# Swapping side chains on a minibinder for a Bacillus chemotaxis protein

Our target is a chemotaxis signal transduction protein from Bacillus.

Target sequence: MATLGHAVTFMMGNQPYAISLEYIKSIEPFDLIETQEPGSSVILGKSIIRDEEVIVLDLQSFLLDHPFQQTEESRLLYVEAENERFAIAVSAGEVINGHDLKLKEMGLAGNQDNQFVTNVVLLNDQIIPVINPQILFGTFHQIVR

Starting minibinder: MNLIEKLEKILKEEVLKKLDEEDKEIFEAALKKLEKEQSKGAAKFILFIVEGLFKDYVSEDILEELYEIVDEIP

Computed backbone of the complex, before any changes:
């Protein structure tokens, strides 16, 4: 049975999510050089991370219909999959060892926009959805930048 | 009975009772979140879990009823 391995857990609203550590380049302080373009609900703006200009995603707004609100706990999760790089605006980030966590596969949800949540795990009596960045980035290539 | 209590009752009767012990543990975590938060967001989350993990345990009619209840939560 597949396991999560090492992952970063992070908050969007009051719900934890996880991404496998293999996709995580870094966790950075929240800092934007540009803010959201008009007409995009998923793009928060742009930042510079490690001398690269990176699009910052507001996944909280996309998944929960509640816009991201910057706090002292805000971070940018710098994610790479197959030569694509995005940052995700999140609250708090923590590396965990998911070796002992049972990975449950999600089926197709009724909302096509949630296909990038591929699995869940149970940790400390909380369900943690697992995001697959390869599918996430594929979704965003179909939505205008 | 309020909408969240109605939702919890249907979820317990139509989903939770049908699950094996491992899946019950997972689903009970989602129910505890709903019970604690008493919010439309927590209700939407548990429906996301039902559709993703437990869809085979729920008829289309029950799933439709669940969505109708959640849509009405303020």
């Amino acid at each position: 049975m597949a396991t999560l391995g090492h992952a970063v857990t992070f908050m969007m609203g009051n719900q934890p999510y996880a991404i496998s550590l293999e996709y995580i380049k870094s966790i950075e302080p929240f800092d934007l050089i540009e803010t959201q373009e008009p007409g995009s609900s998923v793009i928060l703006g742009k930042s510079i991370i490690r001398d690269e200009e990176v699009i910052v995603l507001d996944l909280q707004s996309f998944l929960l219909d509640h816009p991201f609100q910057q706090t002292e706990e805000s971070r940018l999760l710098y994610v790479e999959a197959e030569n694509e790089r995005f940052a995700i605006a999140v609250s708090a980030g923590e590396v965990i060892n998911g070796h002992d966590l049972k990975l449950k596969e999600m089926g197709l949800a009724g909302n096509q926009d949630n296909q990038f949540v591929t699995n869940v795990v149970l940790l400390n009596d909380q369900i943690i959805p697992v995001i697959n960045p390869q599918i996430l980035f594929g979704t965003f290539h179909q939505i205008v930048r | 009975m309020n909408l969240i209590e109605k939702l919890e009752k249907i979820l317990k009767e139509e989903v939770l009772k049908k699950l094996d012990e491992e899946d019950k543990e997972i689903f009970e975590a989602a129910l505890k979140k709903l019970e604690k938060e008493q919010s439309k967001g927590a209700a939407k989350f548990i429906l996301f879990i039902v559709e993703g993990l437990f869809k085979d345990y729920v008829s289309e009619d029950i799933l439709e009823e669940l969505y109708e209840i959640v849509d009405e939560i303020p």

Every structure and binding effect here is predicted by computer; none is measured in a laboratory.

## 1. E37R and K55R

We begin with two swaps in the starting binder, our first reference. E37, on helix 2, grazes target N14, while K55, on helix 3, has no lasting target contact.

The mutant comes out behind in the prediction. R37 rests against N14 and R55 finds no partner, so the contacts don't explain the loss.

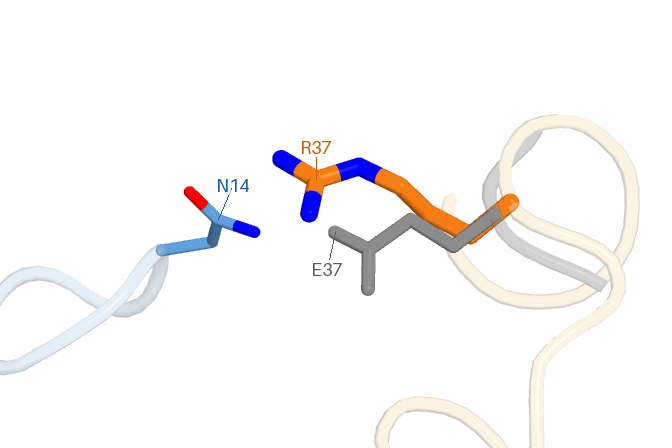
E37R beside target N14, with the old side chain gray, the new one orange and the target blue. Throughout, dashed lines are the polar contacts of just the one model drawn; some don't hold up in repeat predictions, and the text doesn't count them.

## 2. I26Y

Now take binder I26, on helix 2, which lies against target K104 and I127.

Tyrosine makes a better predicted binder, and this becomes the reference. Y26 keeps those partners and adds target V120 and L122, while binder A29 picks up target Q126. The larger ring probably covers this mostly hydrophobic patch more fully.

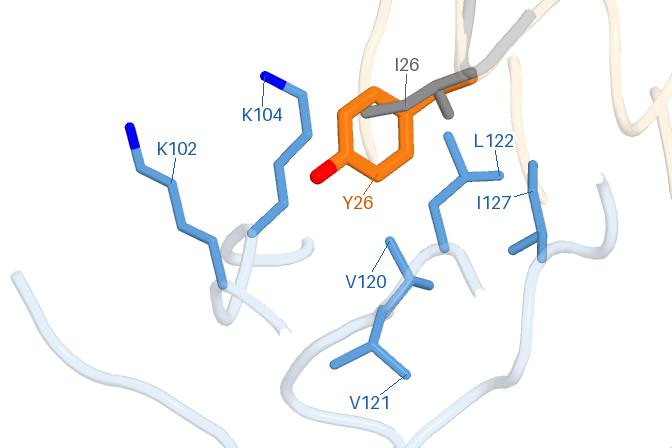
I26Y among target K102, K104, V120, V121, L122 and I127.

## 3. E22F and L53I

Binder E22, on helix 2, forms a salt bridge with target K102. L53, on helix 3, nestles against target K104, M106 and V120.

This pair falls far behind in the prediction. F22 only brushes K104, and I53 loses V120, although binder Y26 gains target V121. The broken charge pair, the thinner packing or both could be responsible.

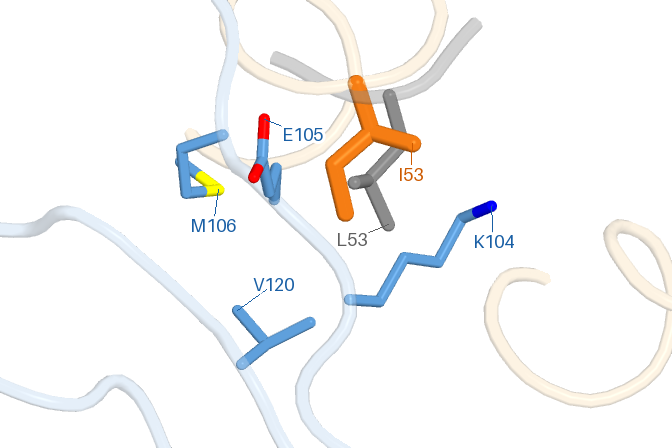
L53I with target K104, E105, M106 and V120.

## 4. Y26T and L53W

These binder positions share a patch: Y26 covers target K104, V120, L122 and I127, and L53 meets K104, M106 and V120.

We get a much poorer predicted binder. It cannot be placed reliably on the target, so we have no new contacts to read. Perhaps threonine leaves a gap, or tryptophan crowds its neighbours.

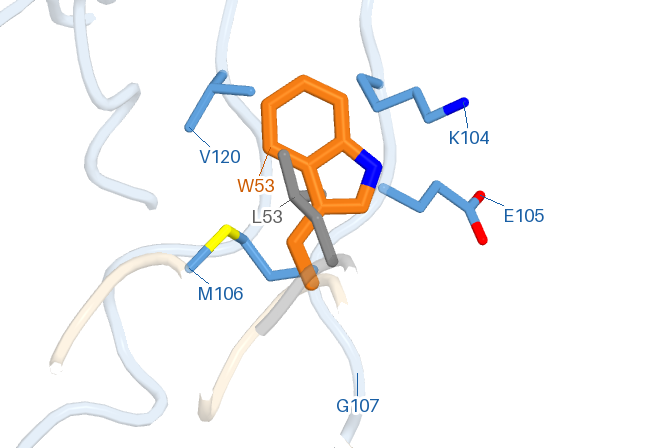
L53W with target K104, E105, M106, G107 and V120.

## 5. D23P

Binder D23, on helix 2, pairs its negative charge with target K104.

With proline, the mutant comes out behind in the prediction. P23 holds no stable target contact. The missing salt bridge is one suspect, but proline also lacks the backbone hydrogen that helices use for bonding, and may distort helix 2.

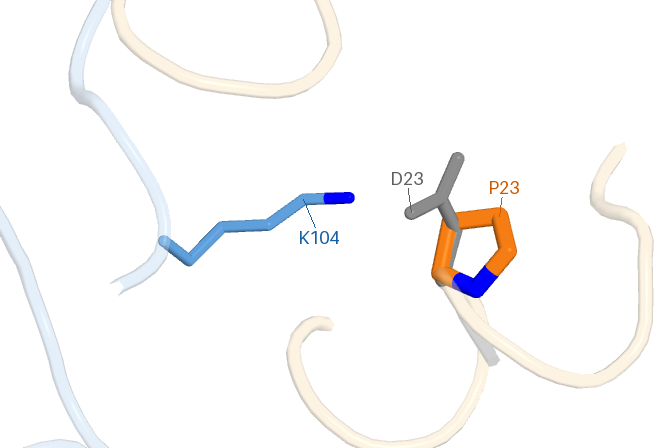
D23P beside target K104.

## 6. E5D

Over on helix 1, binder E5 has no regular partner on the target.

The prediction is essentially unchanged, and we keep E5. Aspartate makes no contact either, and shortening a side chain away from the interface while keeping its charge presumably matters little.

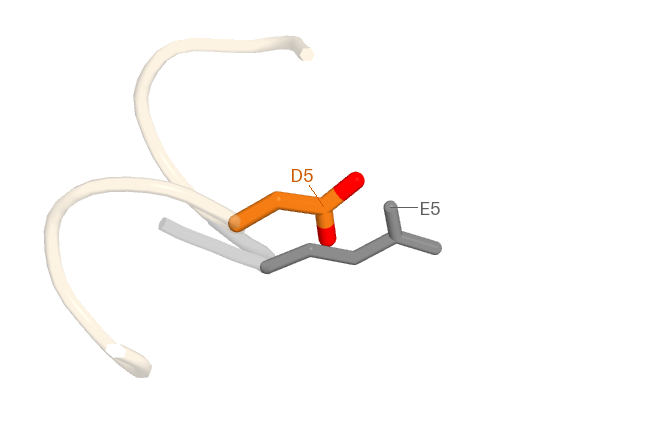
E5D, with no target residue near enough to draw.

## 7. K32L

Back on helix 2, binder K32 makes a salt bridge with target D125.

The mutant comes out level in the prediction, so K32 stays. Leucine only skims D125. Elsewhere, binder F48 gains target A109, and binder E51 hydrogen-bonds to the backbone of target G110. Those gains may compensate, or the bridge may be worth little.

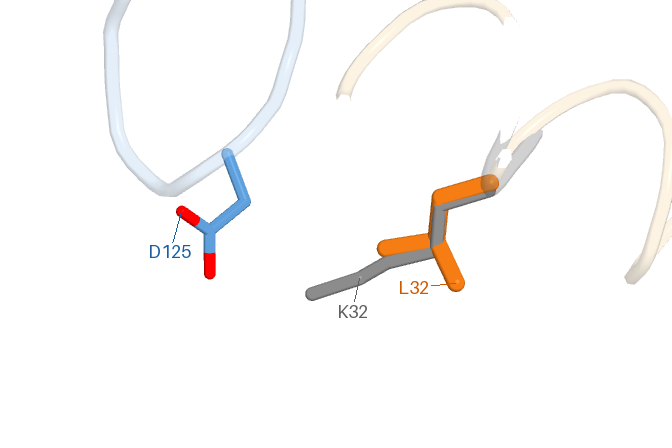
K32L beside target D125.

## 8. A29Y

Binder A29, a small residue on helix 2, sits against target Q126 and I127.

Here tyrosine gives a poorer predicted binder. Yet Y29 touches target L122, D125 and I127, and hydrogen-bonds to D125. Only Q126 is lost, so the contacts offer little explanation; possibly the ring is too bulky for such close quarters.

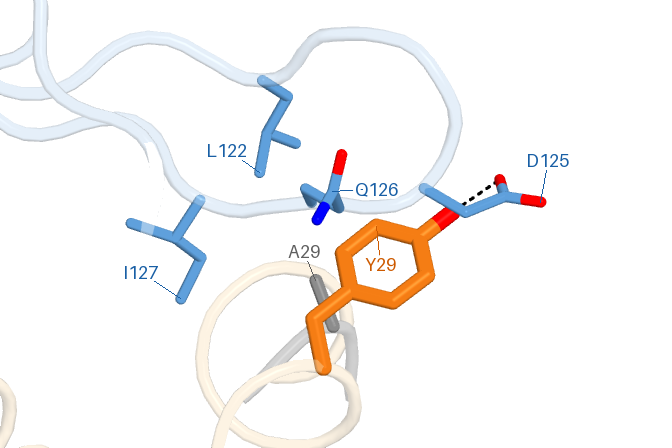
A29Y among target L122, D125, Q126 and I127.

## 9. D23E and G41D

Binder D23 has its salt bridge to target K104, while G41, on helix 3, makes no consistent target contact.

This mutant comes out ahead in the prediction, and both swaps join Y26 in the reference. E23 gives up the bridge, but D41 hydrogen-bonds to target H66. Binder K33 also settles against target Q15, and binder A29 loses target Q126. The new hydrogen bond is a plausible cause, though this mutant alone cannot separate the swaps.

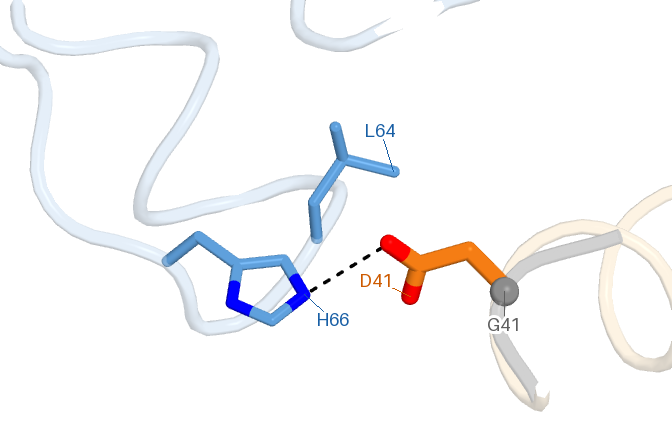
G41D with target L64 and H66.

## 10. K32Y

In our new reference, binder K32 only grazes target D125.

Tyrosine leaves the prediction about where it was, and is not kept. Y32 finds no steady partner, suggesting that this position contributes little to the interface.

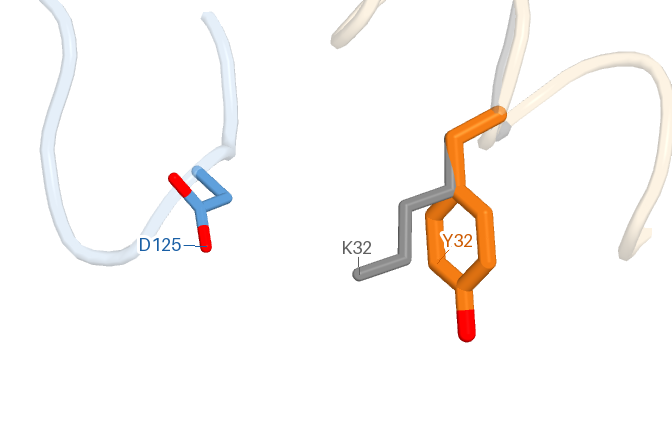
K32Y near target D125.

## 11. E23D

Binder E23, which has no lasting target contact, now returns to aspartate.

The two designs are roughly tied in the prediction, so E23 remains. Notice that the salt bridge to target K104 comes back without evident benefit. That points to G41D as the useful swap in mutant 9, and suggests proline's problem at 23 lies in the backbone.

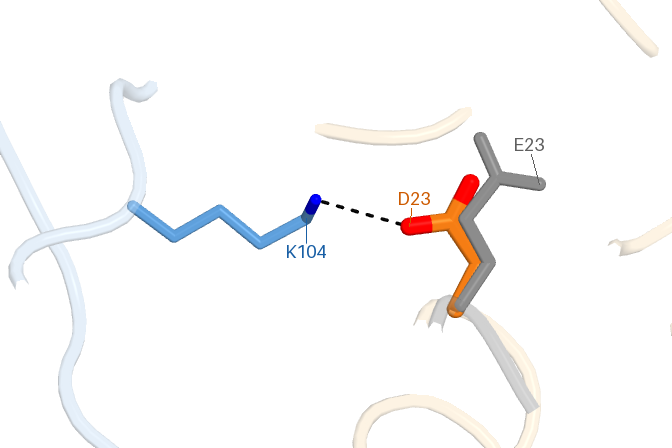
E23D beside target K104.

## 12. E22M and D41L

Both of these binder acids have polar partners: E22 pairs with target K102, and D41 hydrogen-bonds to target H66.

The result is a poorer predicted binder. M22 has no stable contact, and L41 merely brushes target L64 and H66. Hydrophobic side chains cannot replace those polar interactions, which likely explains the drop, though we can't apportion it.

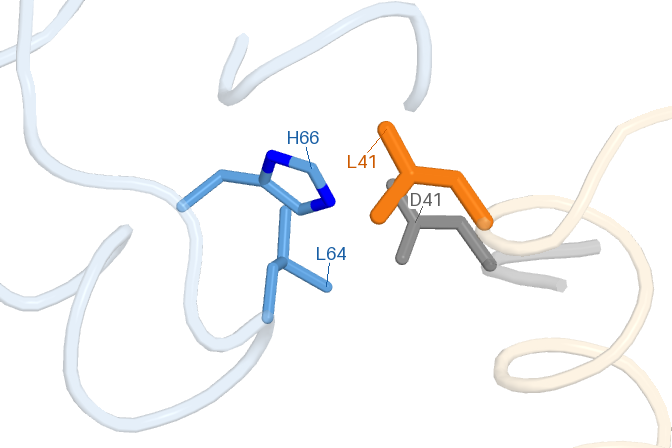
D41L with target L64 and H66.

## 13. K55R

Binder K55, lightly touching target L108 in this reference, is now swapped alone.

We see no real change in the prediction, and lysine stays. R55 keeps the charge and holds no target contact. In hindsight, E37R looks the likelier cause in mutant 1, although the reference has since changed.

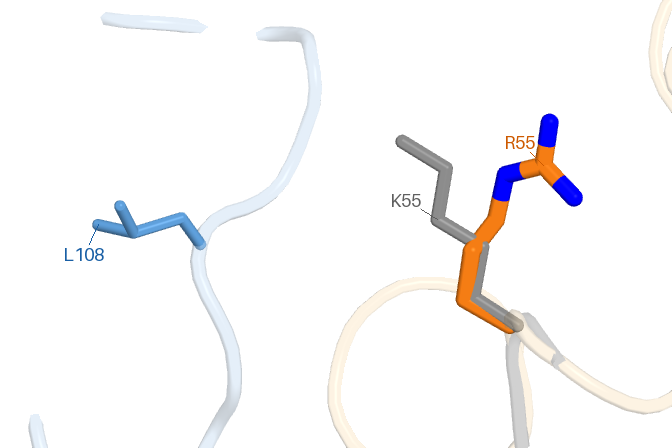
K55R near target L108.

## 14. K18A and K55R

Here binder K55, skimming target L108, changes together with K18, a helix 1 residue with no target partner.

The mutant draws level in the prediction, and neither swap carries forward. Neither new residue engages the target, which probably explains the tie, even though binder K33 stops packing against target Q15.

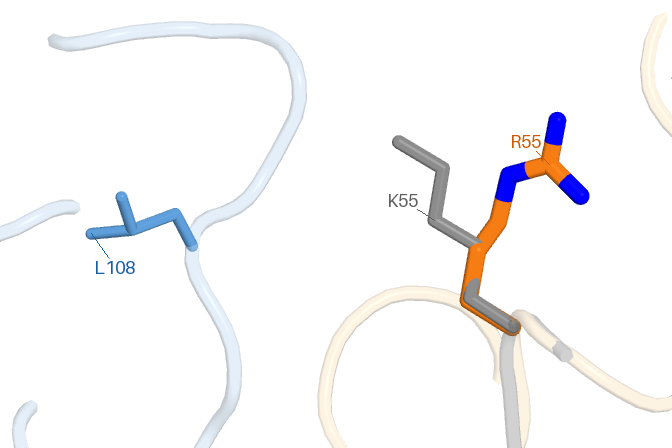
K55R in the double mutant, near target L108.

## 15. E25Y

Binder E25, on helix 2, makes glancing contact with target L122.

Predicted binding is about the same, so we retain glutamate. Y25 also just brushes L122; apparently the ring is not positioned to bury much more surface.

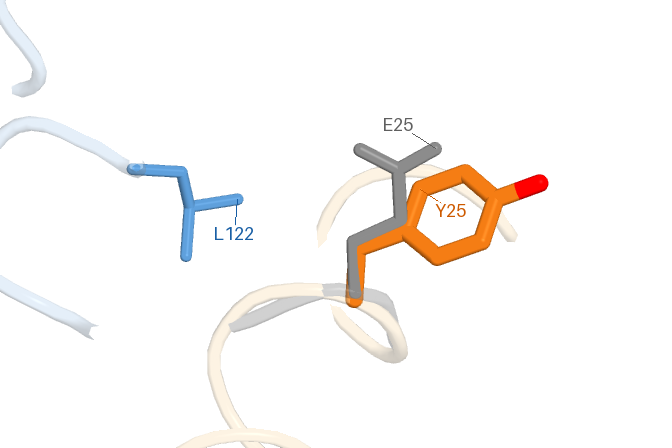
E25Y beside target L122.

## 16. Y26I and F48M

Binder Y26 spans target K104, V120, L122 and I127. F48, on helix 3, leans on target M106, N114 and V117.

The prediction puts this mutant behind. I26 loses V120 and L122, although binder E25 now rests on L122, and M48 trades M106 for target P129. Undoing the earlier tyrosine gain probably contributes, while methionine's own effect remains unknown.

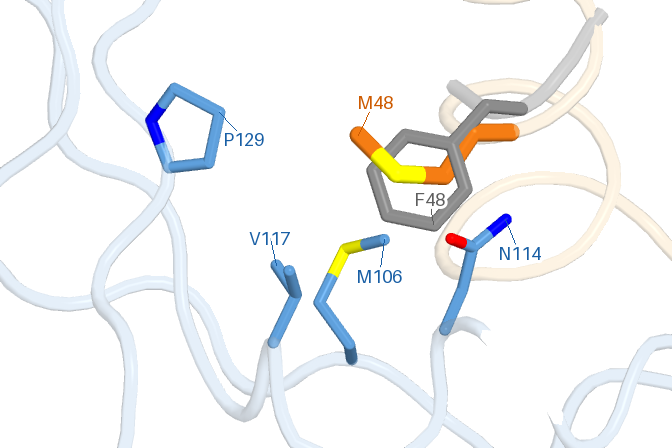
F48M among target M106, N114, V117 and P129.

## What this target wants from a binder

The best predicted binder overall is mutant 9, which carries D23E, I26Y and G41D. It comes out ahead of the start, with a confidently modelled interface.

Final sequence: MNLIEKLEKILKEEVLKKLDEEEKEYFEAALKKLEKEQSKDAAKFILFIVEGLFKDYVSEDILEELYEIVDEIP

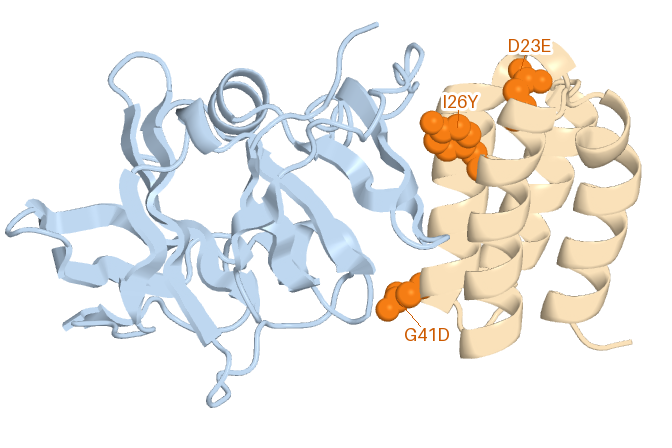
The final complex, with the target pale blue, the binder pale orange and side chains that differ from the start as orange spheres.

The predictions favor a hydrophobic face built from binder helices 2 and 3. That means tyrosine at 26, spanning target K104, V120, L122 and I127, with a small residue at 29. Binder F45 and I49 also meet target I127, F48 and L53 cover target M106, and G52 makes a backbone hydrogen bond to target G107. None of these is swapped alone, so their exact requirements remain open.

Around that face, the predictions favor polar partners: aspartate at 41 for target H66, and probably glutamates at 22 and 37 for target K102 and N14. Binder K33 hydrogen-bonds to target N14 and Q15, and binder K44 pairs with target D65, though both go untested. Positions 5, 18, 25, 32 and 55 tolerate the swaps tried, and 23 accepts either acid.

The predictions argue against proline at 23 and tyrosine at 29. Less certainly, since these swaps come in pairs, they disfavor shrinking Y26, replacing L53, putting arginine at 37, or making 22 and 41 hydrophobic.